Nanobody substitutions against a stress-response A/B barrel protein

The surface this nanobody covers on its target, a stress-response A/B barrel domain-containing protein, is built from helices, strands and loops. It includes several tryptophans, along with polar and charged side chains and exposed backbone.

Target sequence: MMIARWSIEAKFGHKPEVVAEMQRWLREIGSQVGWTPERVRLLNGSIGARESTIQSEVEIADLAELDAVWRKLGSLDAHAAWSRALEPHVVSGTQRWDIFRVIG

Starting nanobody sequence: QVQLQESGGGLVAAGGSLRLSCAASGNIFSYIAMGWYRQAPGKERELVASISVMGFADYADSVKGRFTISRDNAKNTVYLAMASLKPEDTAVYYCAATYTFFSGGGRPDEKYYDYWGQGTQVTVSS

All structures here are computed, and every effect on binding is an estimate that no experiment has checked. Residues are numbered sequentially along each chain, not by an antibody scheme. Each round makes one substitution in the parent sequence, meaning the best binder so far.

Round 1 changes Tyr112 to Leu in the binder's CDR3 loop. The tyrosine rests against target Ser75, Asp77 and Ala80 and hydrogen bonds to the side chain and backbone of Asp77. Which way does predicted binding move?

Result: Probably nowhere, and the parent sequence stays. Leucine touches the same residues without the hydrogen bonds, which suggests that covering this patch matters more than bonding to it.

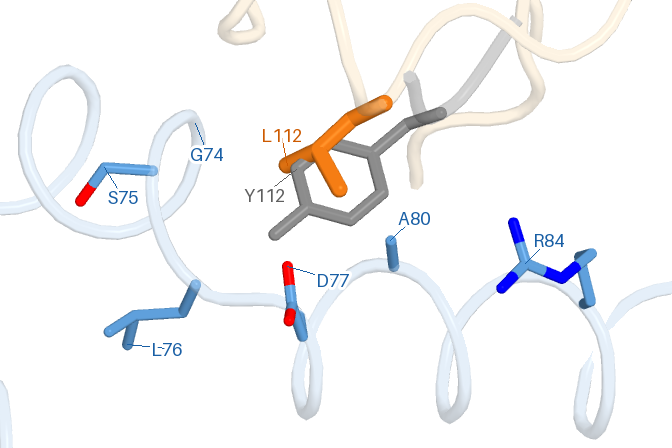
Tyr112 to Leu, with the old side chain gray, the new one orange and target residues, including Ser75, Asp77 and Ala80, blue. Only one of the repeated predictions is pictured each time, with dashes for its possible hydrogen bonds; some don't hold up in repeat predictions, and the text doesn't count them.

Round 2 changes Phe101 to Ile in CDR3. The ring sits among target Trp6, Ile8, Trp82, Ser83, Leu86, Glu87 and Val90, and its backbone bonds to His79 and Ser83. Is the substitution expected to hurt or help binding?

Result: It hurts in the model and is dropped. Isoleucine keeps only the contacts with target Trp82 and Glu87 and the bond to His79. It probably fills this largely hydrophobic pocket less completely.

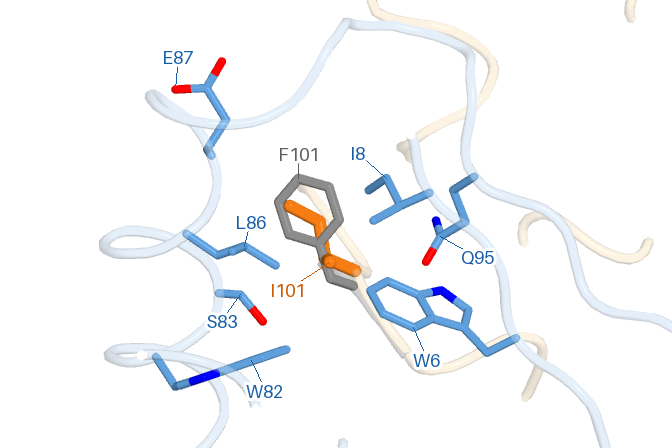
Phe101 to Ile, with target Trp6, Ile8, Trp82 and Glu87.

Round 3 changes the neighboring Phe102 to Ile. This ring contacts target Trp6, Met22, Trp25, Trp35, Ser56, Trp82 and Trp97, and its backbone bonds to Gln95. Is predicted binding worse or better?

Result: Far worse, so Phe102 stays. The variant cannot be placed reliably on the target, leaving its contacts unknown. A flat aromatic ring plausibly suits this tryptophan cluster better than a branched chain does.

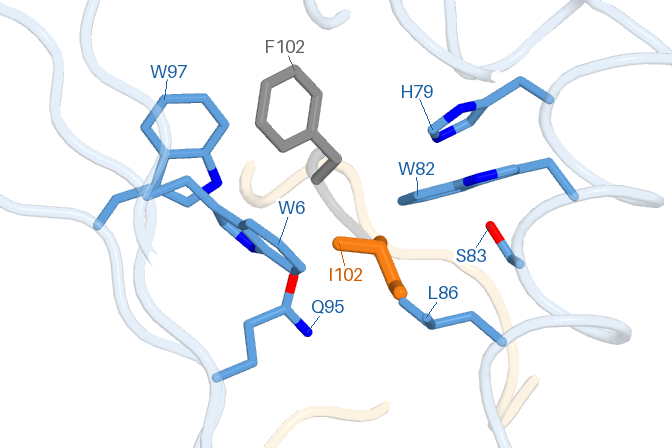
Phe102 to Ile, with target Trp6, Trp82 and Trp97.

Round 4 changes Thr100 to Tyr in CDR3. The threonine's only contact is a hydrogen bond from its backbone to target Gln95. What is the predicted binding outcome?

Result: An improvement, and Tyr100 joins the parent sequence. It keeps that bond, lies against target Gly74 and His79, and hydrogen bonds to the Gly74 backbone. The longer side chain apparently reaches a helical surface that threonine cannot. Elsewhere, binder Asn27 gains a bond to target Ser92, and binder Tyr112 meets target Leu76.

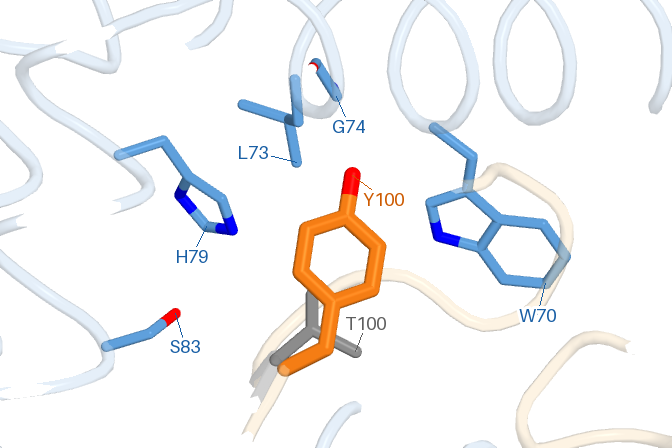
Thr100 to Tyr, with target Leu73, Gly74 and His79.

Round 5 changes Ser103 to Leu in CDR3. The serine touches target Trp70 and hydrogen bonds to its backbone. Going by predicted binding, would you regret ordering this variant?

Result: Probably; modelled binding is much worse, and serine stays. Leucine gives up the bond and contacts target Trp6, Trp25, Trp82 and Trp97, which also surround binder Phe102. Binder Tyr100 loses its hold on target Gly74, and binder Arg107 approaches the like-charged target Arg71. The extra bulk seems to displace the loop.

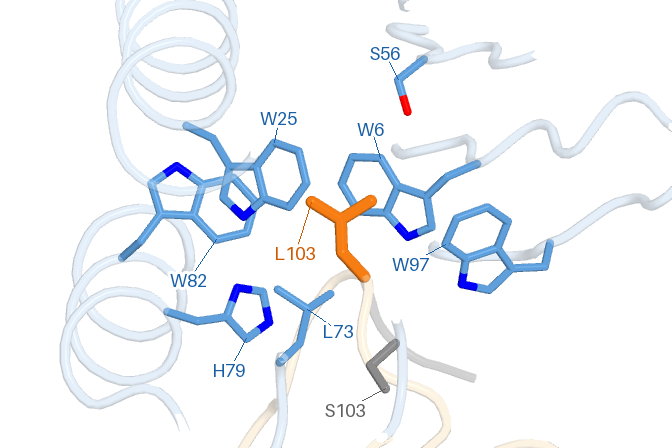
Ser103 to Leu, with target Trp6, Trp25, Trp82 and Trp97.

Round 6 changes Phe101 to Trp. The phenylalanine lies between target strand residues Trp6 and Ile8 and the helix bearing Trp82, Ser83 and Leu86. Does the substitution improve predicted affinity?

Result: No, computed affinity drops, and the parent sequence stands. Tryptophan retains most contacts and adds target Gln95, but loses Trp6 and the backbone bond to Ser83. With isoleucine also unfavorable, the pocket appears to select for shape as well as hydrophobicity.

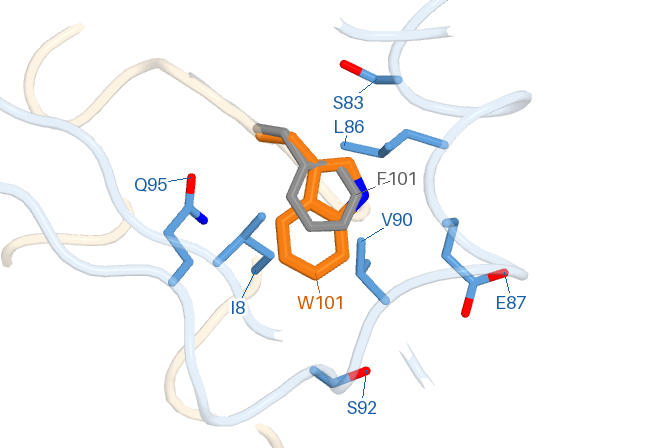
Phe101 to Trp, with target Ile8, Leu86, Val90 and Gln95.

Round 7 changes Phe101 to Lys. The ring's neighbors include target Trp82, Leu86 and the acidic Glu87. If the parent sequence acquires this substitution, where does predicted binding go?

Result: Sharply downward, most likely, and lysine is discarded. No dependable bound arrangement emerges. Burying a charge among mostly nonpolar residues is probably too costly, even with an acid nearby.

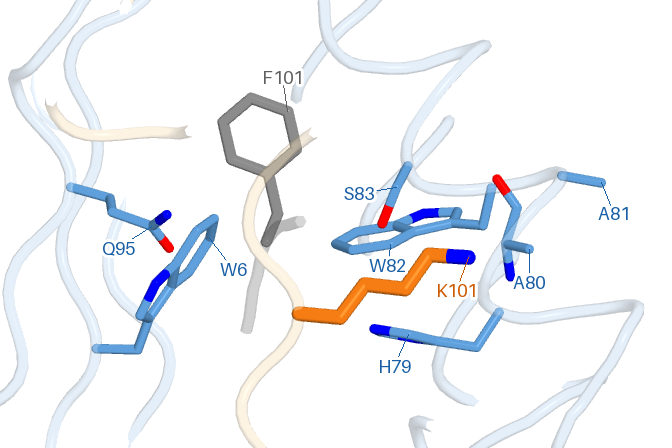
Phe101 to Lys, overlaid on the earlier design's pose, with target Trp6, His79 and Trp82.

Round 8 changes Tyr112 to Gly. The tyrosine now covers target Ser75, Leu76, Asp77 and Ala80, bonding to Asp77 and, through its backbone, to Arg84. Does the model say this helps or hurts?

Result: It hurts predicted binding greatly and is not kept. Glycine only grazes target Ala80, and binder Ser30 and Tyr100 also lose contacts. Removing the side chain uncovers the patch and may loosen CDR3.

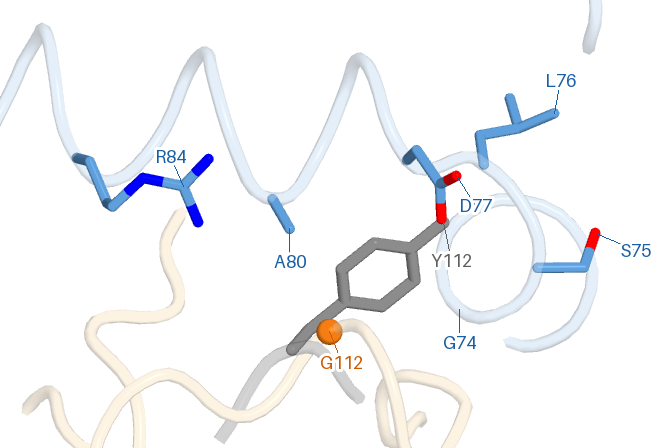
Tyr112 to Gly, with target Ser75, Leu76, Asp77 and Ala80.

Round 9 changes Tyr112 to Thr, again replacing the ring that spans target Ser75, Leu76, Asp77 and Ala80. Is modelled binding better or worse?

Result: Much worse, so tyrosine remains. Threonine touches only target Asp77. Binder Ser30 and Tyr31 gain contacts, while binder Met54 leaves target Trp97. Since leucine is tolerated here, threonine is probably too short or too polar to cover the patch.

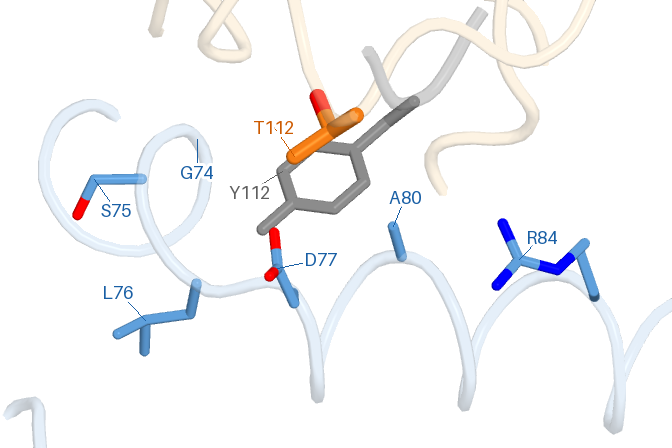
Tyr112 to Thr, with target Asp77, Ala80 and Arg84.

Round 10 changes Phe101 to Ile, this time beside binder Tyr100. The phenylalanine still fills the pocket that includes target Trp6, Ile8, Trp82 and Val90. What binding outcome is expected?

Result: A large predicted reduction, and Phe101 stays. Isoleucine keeps the backbone bonds, but its side chain meets only target Trp6, Leu86 and Glu87. Binder Tyr100 loses its bond to target Gln95. New contacts elsewhere apparently cannot offset an underfilled pocket.

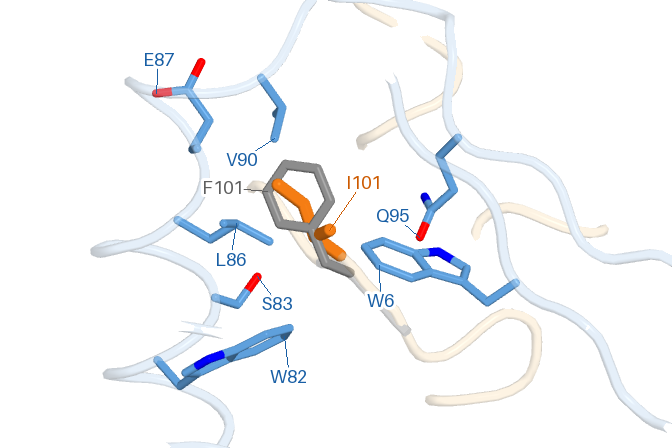
Phe101 to Ile, with target Trp6, Leu86, Glu87 and Val90.

Round 11 changes Arg107 to Tyr in CDR3. The arginine just brushes target Gly74. Would the predictions make you regret ordering it?

Result: Not really; expected binding is about the same, and the parent sequence is retained. Tyrosine makes only glancing contact with target Arg71 and Gly74, so neither side chain seems to contribute much.

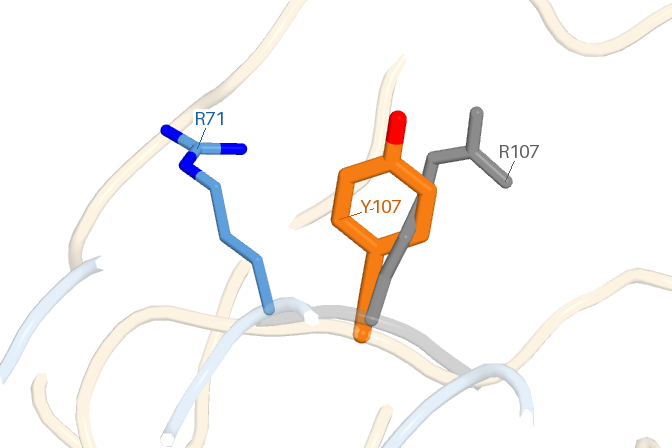
Arg107 to Tyr, with target Arg71.

Round 12 changes Asn27 to Leu in CDR1. The asparagine's backbone hydrogen bonds to target Ser92. Does computed affinity improve?

Result: No, predicted affinity falls steeply, and Asn27 stays. The model finds no trustworthy placement for the variant. The contacts do not explain this, since leucine could make the same backbone bond; asparagine may help shape CDR1.

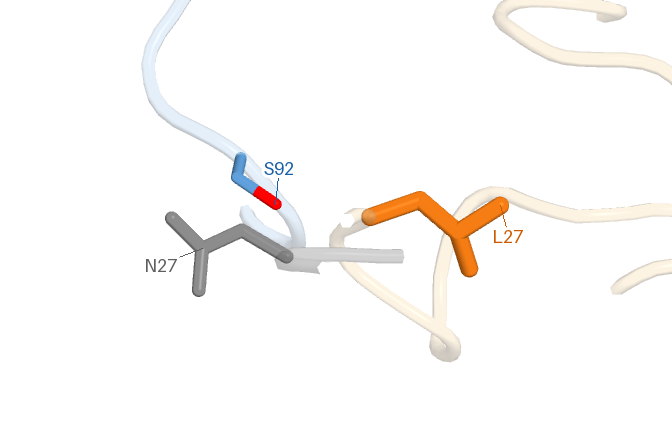
Asn27 to Leu, overlaid on the earlier design's pose, with target Ser92.

Round 13 changes Pro108 to Gly in CDR3. The proline makes only faint contact with target Gly74. In which direction would modelled binding move?

Result: Far downward, most likely, so proline is kept. Glycine has no lasting contact with the target, and although binder Ser103 and Arg107 gain contacts, binder Asn27, Ser30 and Met54 lose some. Proline's rigid ring may hold the loop in a shape that seats the rest of the binder.

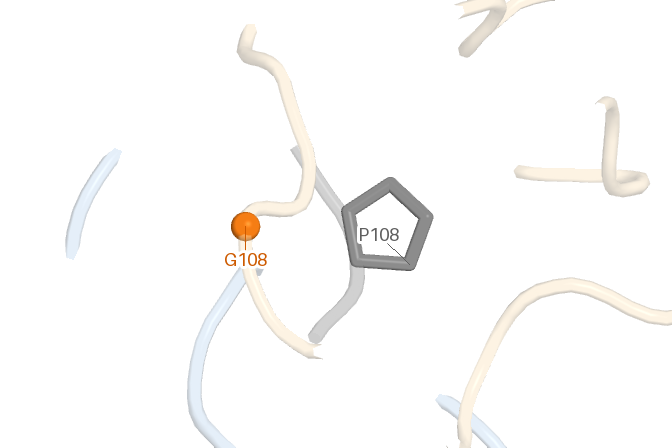
Pro108 to Gly, with the old binder overlaid on the new pose and no target residue near enough to draw.

Round 14 changes Phe102 to Ile, now with binder Tyr100 present. The ring remains among target Trp6, Trp25, Trp35, Trp82 and Trp97. Is this predicted to hurt or help?

Result: It badly hurts modelled binding and is dropped. Once more, no reliable complex is obtained. The same outcome in both backgrounds strengthens the inference that this pocket favors an aromatic ring.

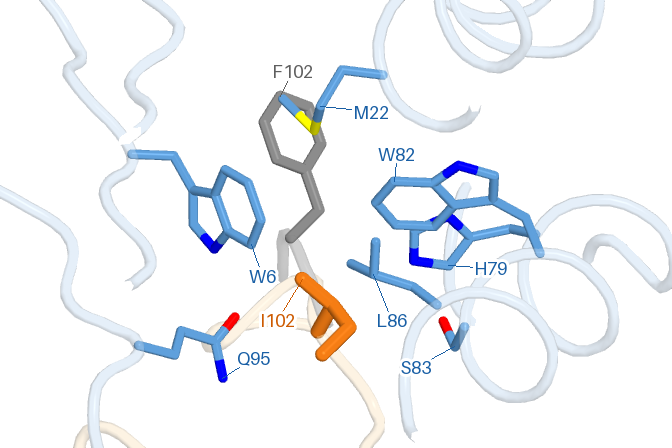
Phe102 to Ile, with target Trp6, Met22 and Trp82.

Round 15 changes Tyr112 to Phe. The tyrosine lies across target Ser75, Leu76, Asp77 and Ala80 and hydrogen bonds to Asp77. Is expected binding worse or better?

Result: Neither; it is roughly unchanged, and the parent sequence keeps tyrosine. Phenylalanine preserves the packing and the backbone bond to target Arg84 but loses the bonds to Asp77. Together, the variants here suggest that a sizable hydrophobic side chain matters and the hydroxyl is dispensable.

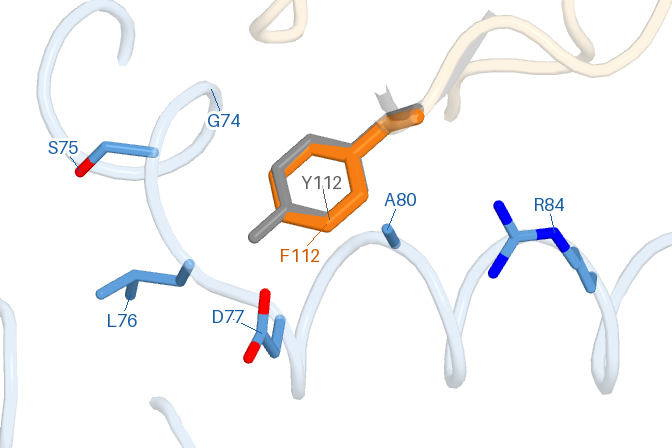
Tyr112 to Phe, with target Ser75, Leu76, Asp77 and Ala80.

Round 16 changes Tyr100 to Val. The tyrosine leans on target Gly74 and His79 and bonds to the Gly74 backbone and to Gln95. What is the computed binding outcome?

Result: A reduction, so Tyr100 stays. Valine keeps only the backbone bond to target Gln95, just like the similarly shaped threonine. Short, branched side chains seem unable to reach the helix.

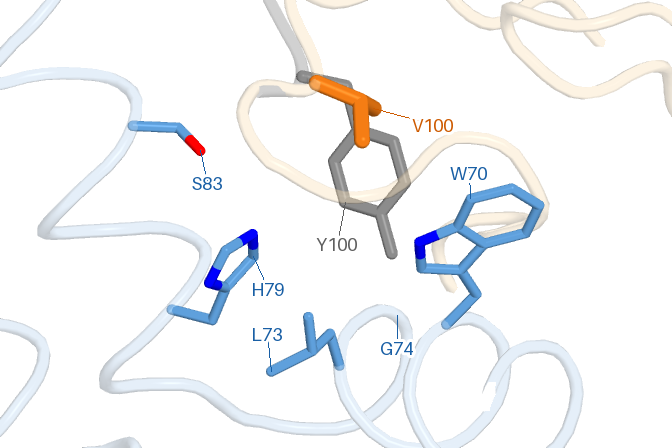
Tyr100 to Val, with target Leu73, Gly74 and His79.

Round 17 changes Tyr31 to Asn in CDR1. The tyrosine touches target loop residues Ser92, Gly93 and Gln95 and hydrogen bonds to Ser92. Does the substitution raise predicted affinity?

Result: Yes, modelled affinity improves, and Asn31 enters the parent sequence. It still touches target Ser92 and now bonds to the Gly93 backbone. A compact amide may suit this loop better than a bulky ring. The contacts explain the gain only partly, since binder Asn27 loses its bond to target Ser92 and binder Phe102 loses touch with target Met22.

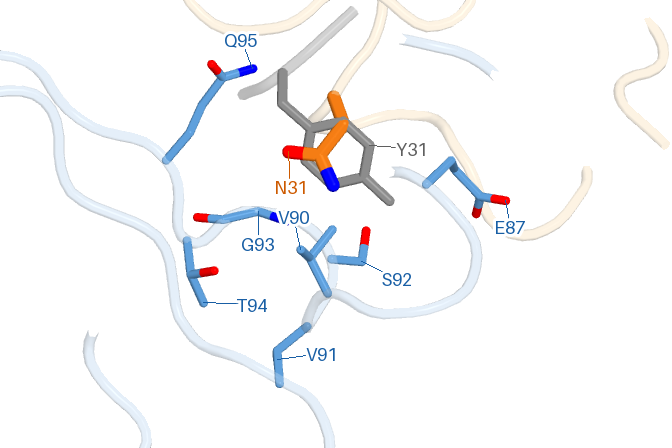
Tyr31 to Asn, with target Ser92, Gly93 and Gln95.

The best design combines Thr100 to Tyr with Tyr31 to Asn. It is predicted to bind far better than the starting nanobody, and its interface is modelled with confidence.

Final nanobody sequence: QVQLQESGGGLVAAGGSLRLSCAASGNIFSNIAMGWYRQAPGKERELVASISVMGFADYADSVKGRFTISRDNAKNTVYLAMASLKPEDTAVYYCAATYYFFSGGGRPDEKYYDYWGQGTQVTVSS

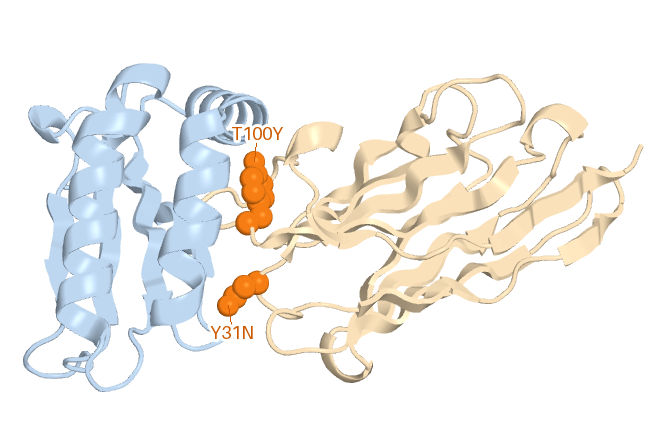
The whole final complex, with the target pale blue, the binder pale orange and the substituted side chains, Asn31 and Tyr100, as orange spheres.

The predictions favor an interface carried by CDR3. At its center, binder Phe101 fills the pocket lined by target Ile8, Trp82, Leu86 and Val90, while binder Phe102 sits in the tryptophan cluster. Beside them, the models prefer a tyrosine at binder position 100, long enough to reach target Gly74 and His79, and a small serine at 103 that bonds to the backbone of target Trp70. Binder position 112 appears to need hydrophobic bulk, which tyrosine, phenylalanine or leucine can supply. In CDR1, asparagine at 31 is favored against the target loop around Gly93.

The predictions argue against isoleucine at binder position 101 or 102, tryptophan or lysine at 101, leucine at 103, and short side chains at 100 or 112. They also caution against treating a lightly contacting residue as free to change: binder Arg107 tolerates tyrosine, but Asn27 and Pro108 are best kept, possibly because they shape the loops that meet the target.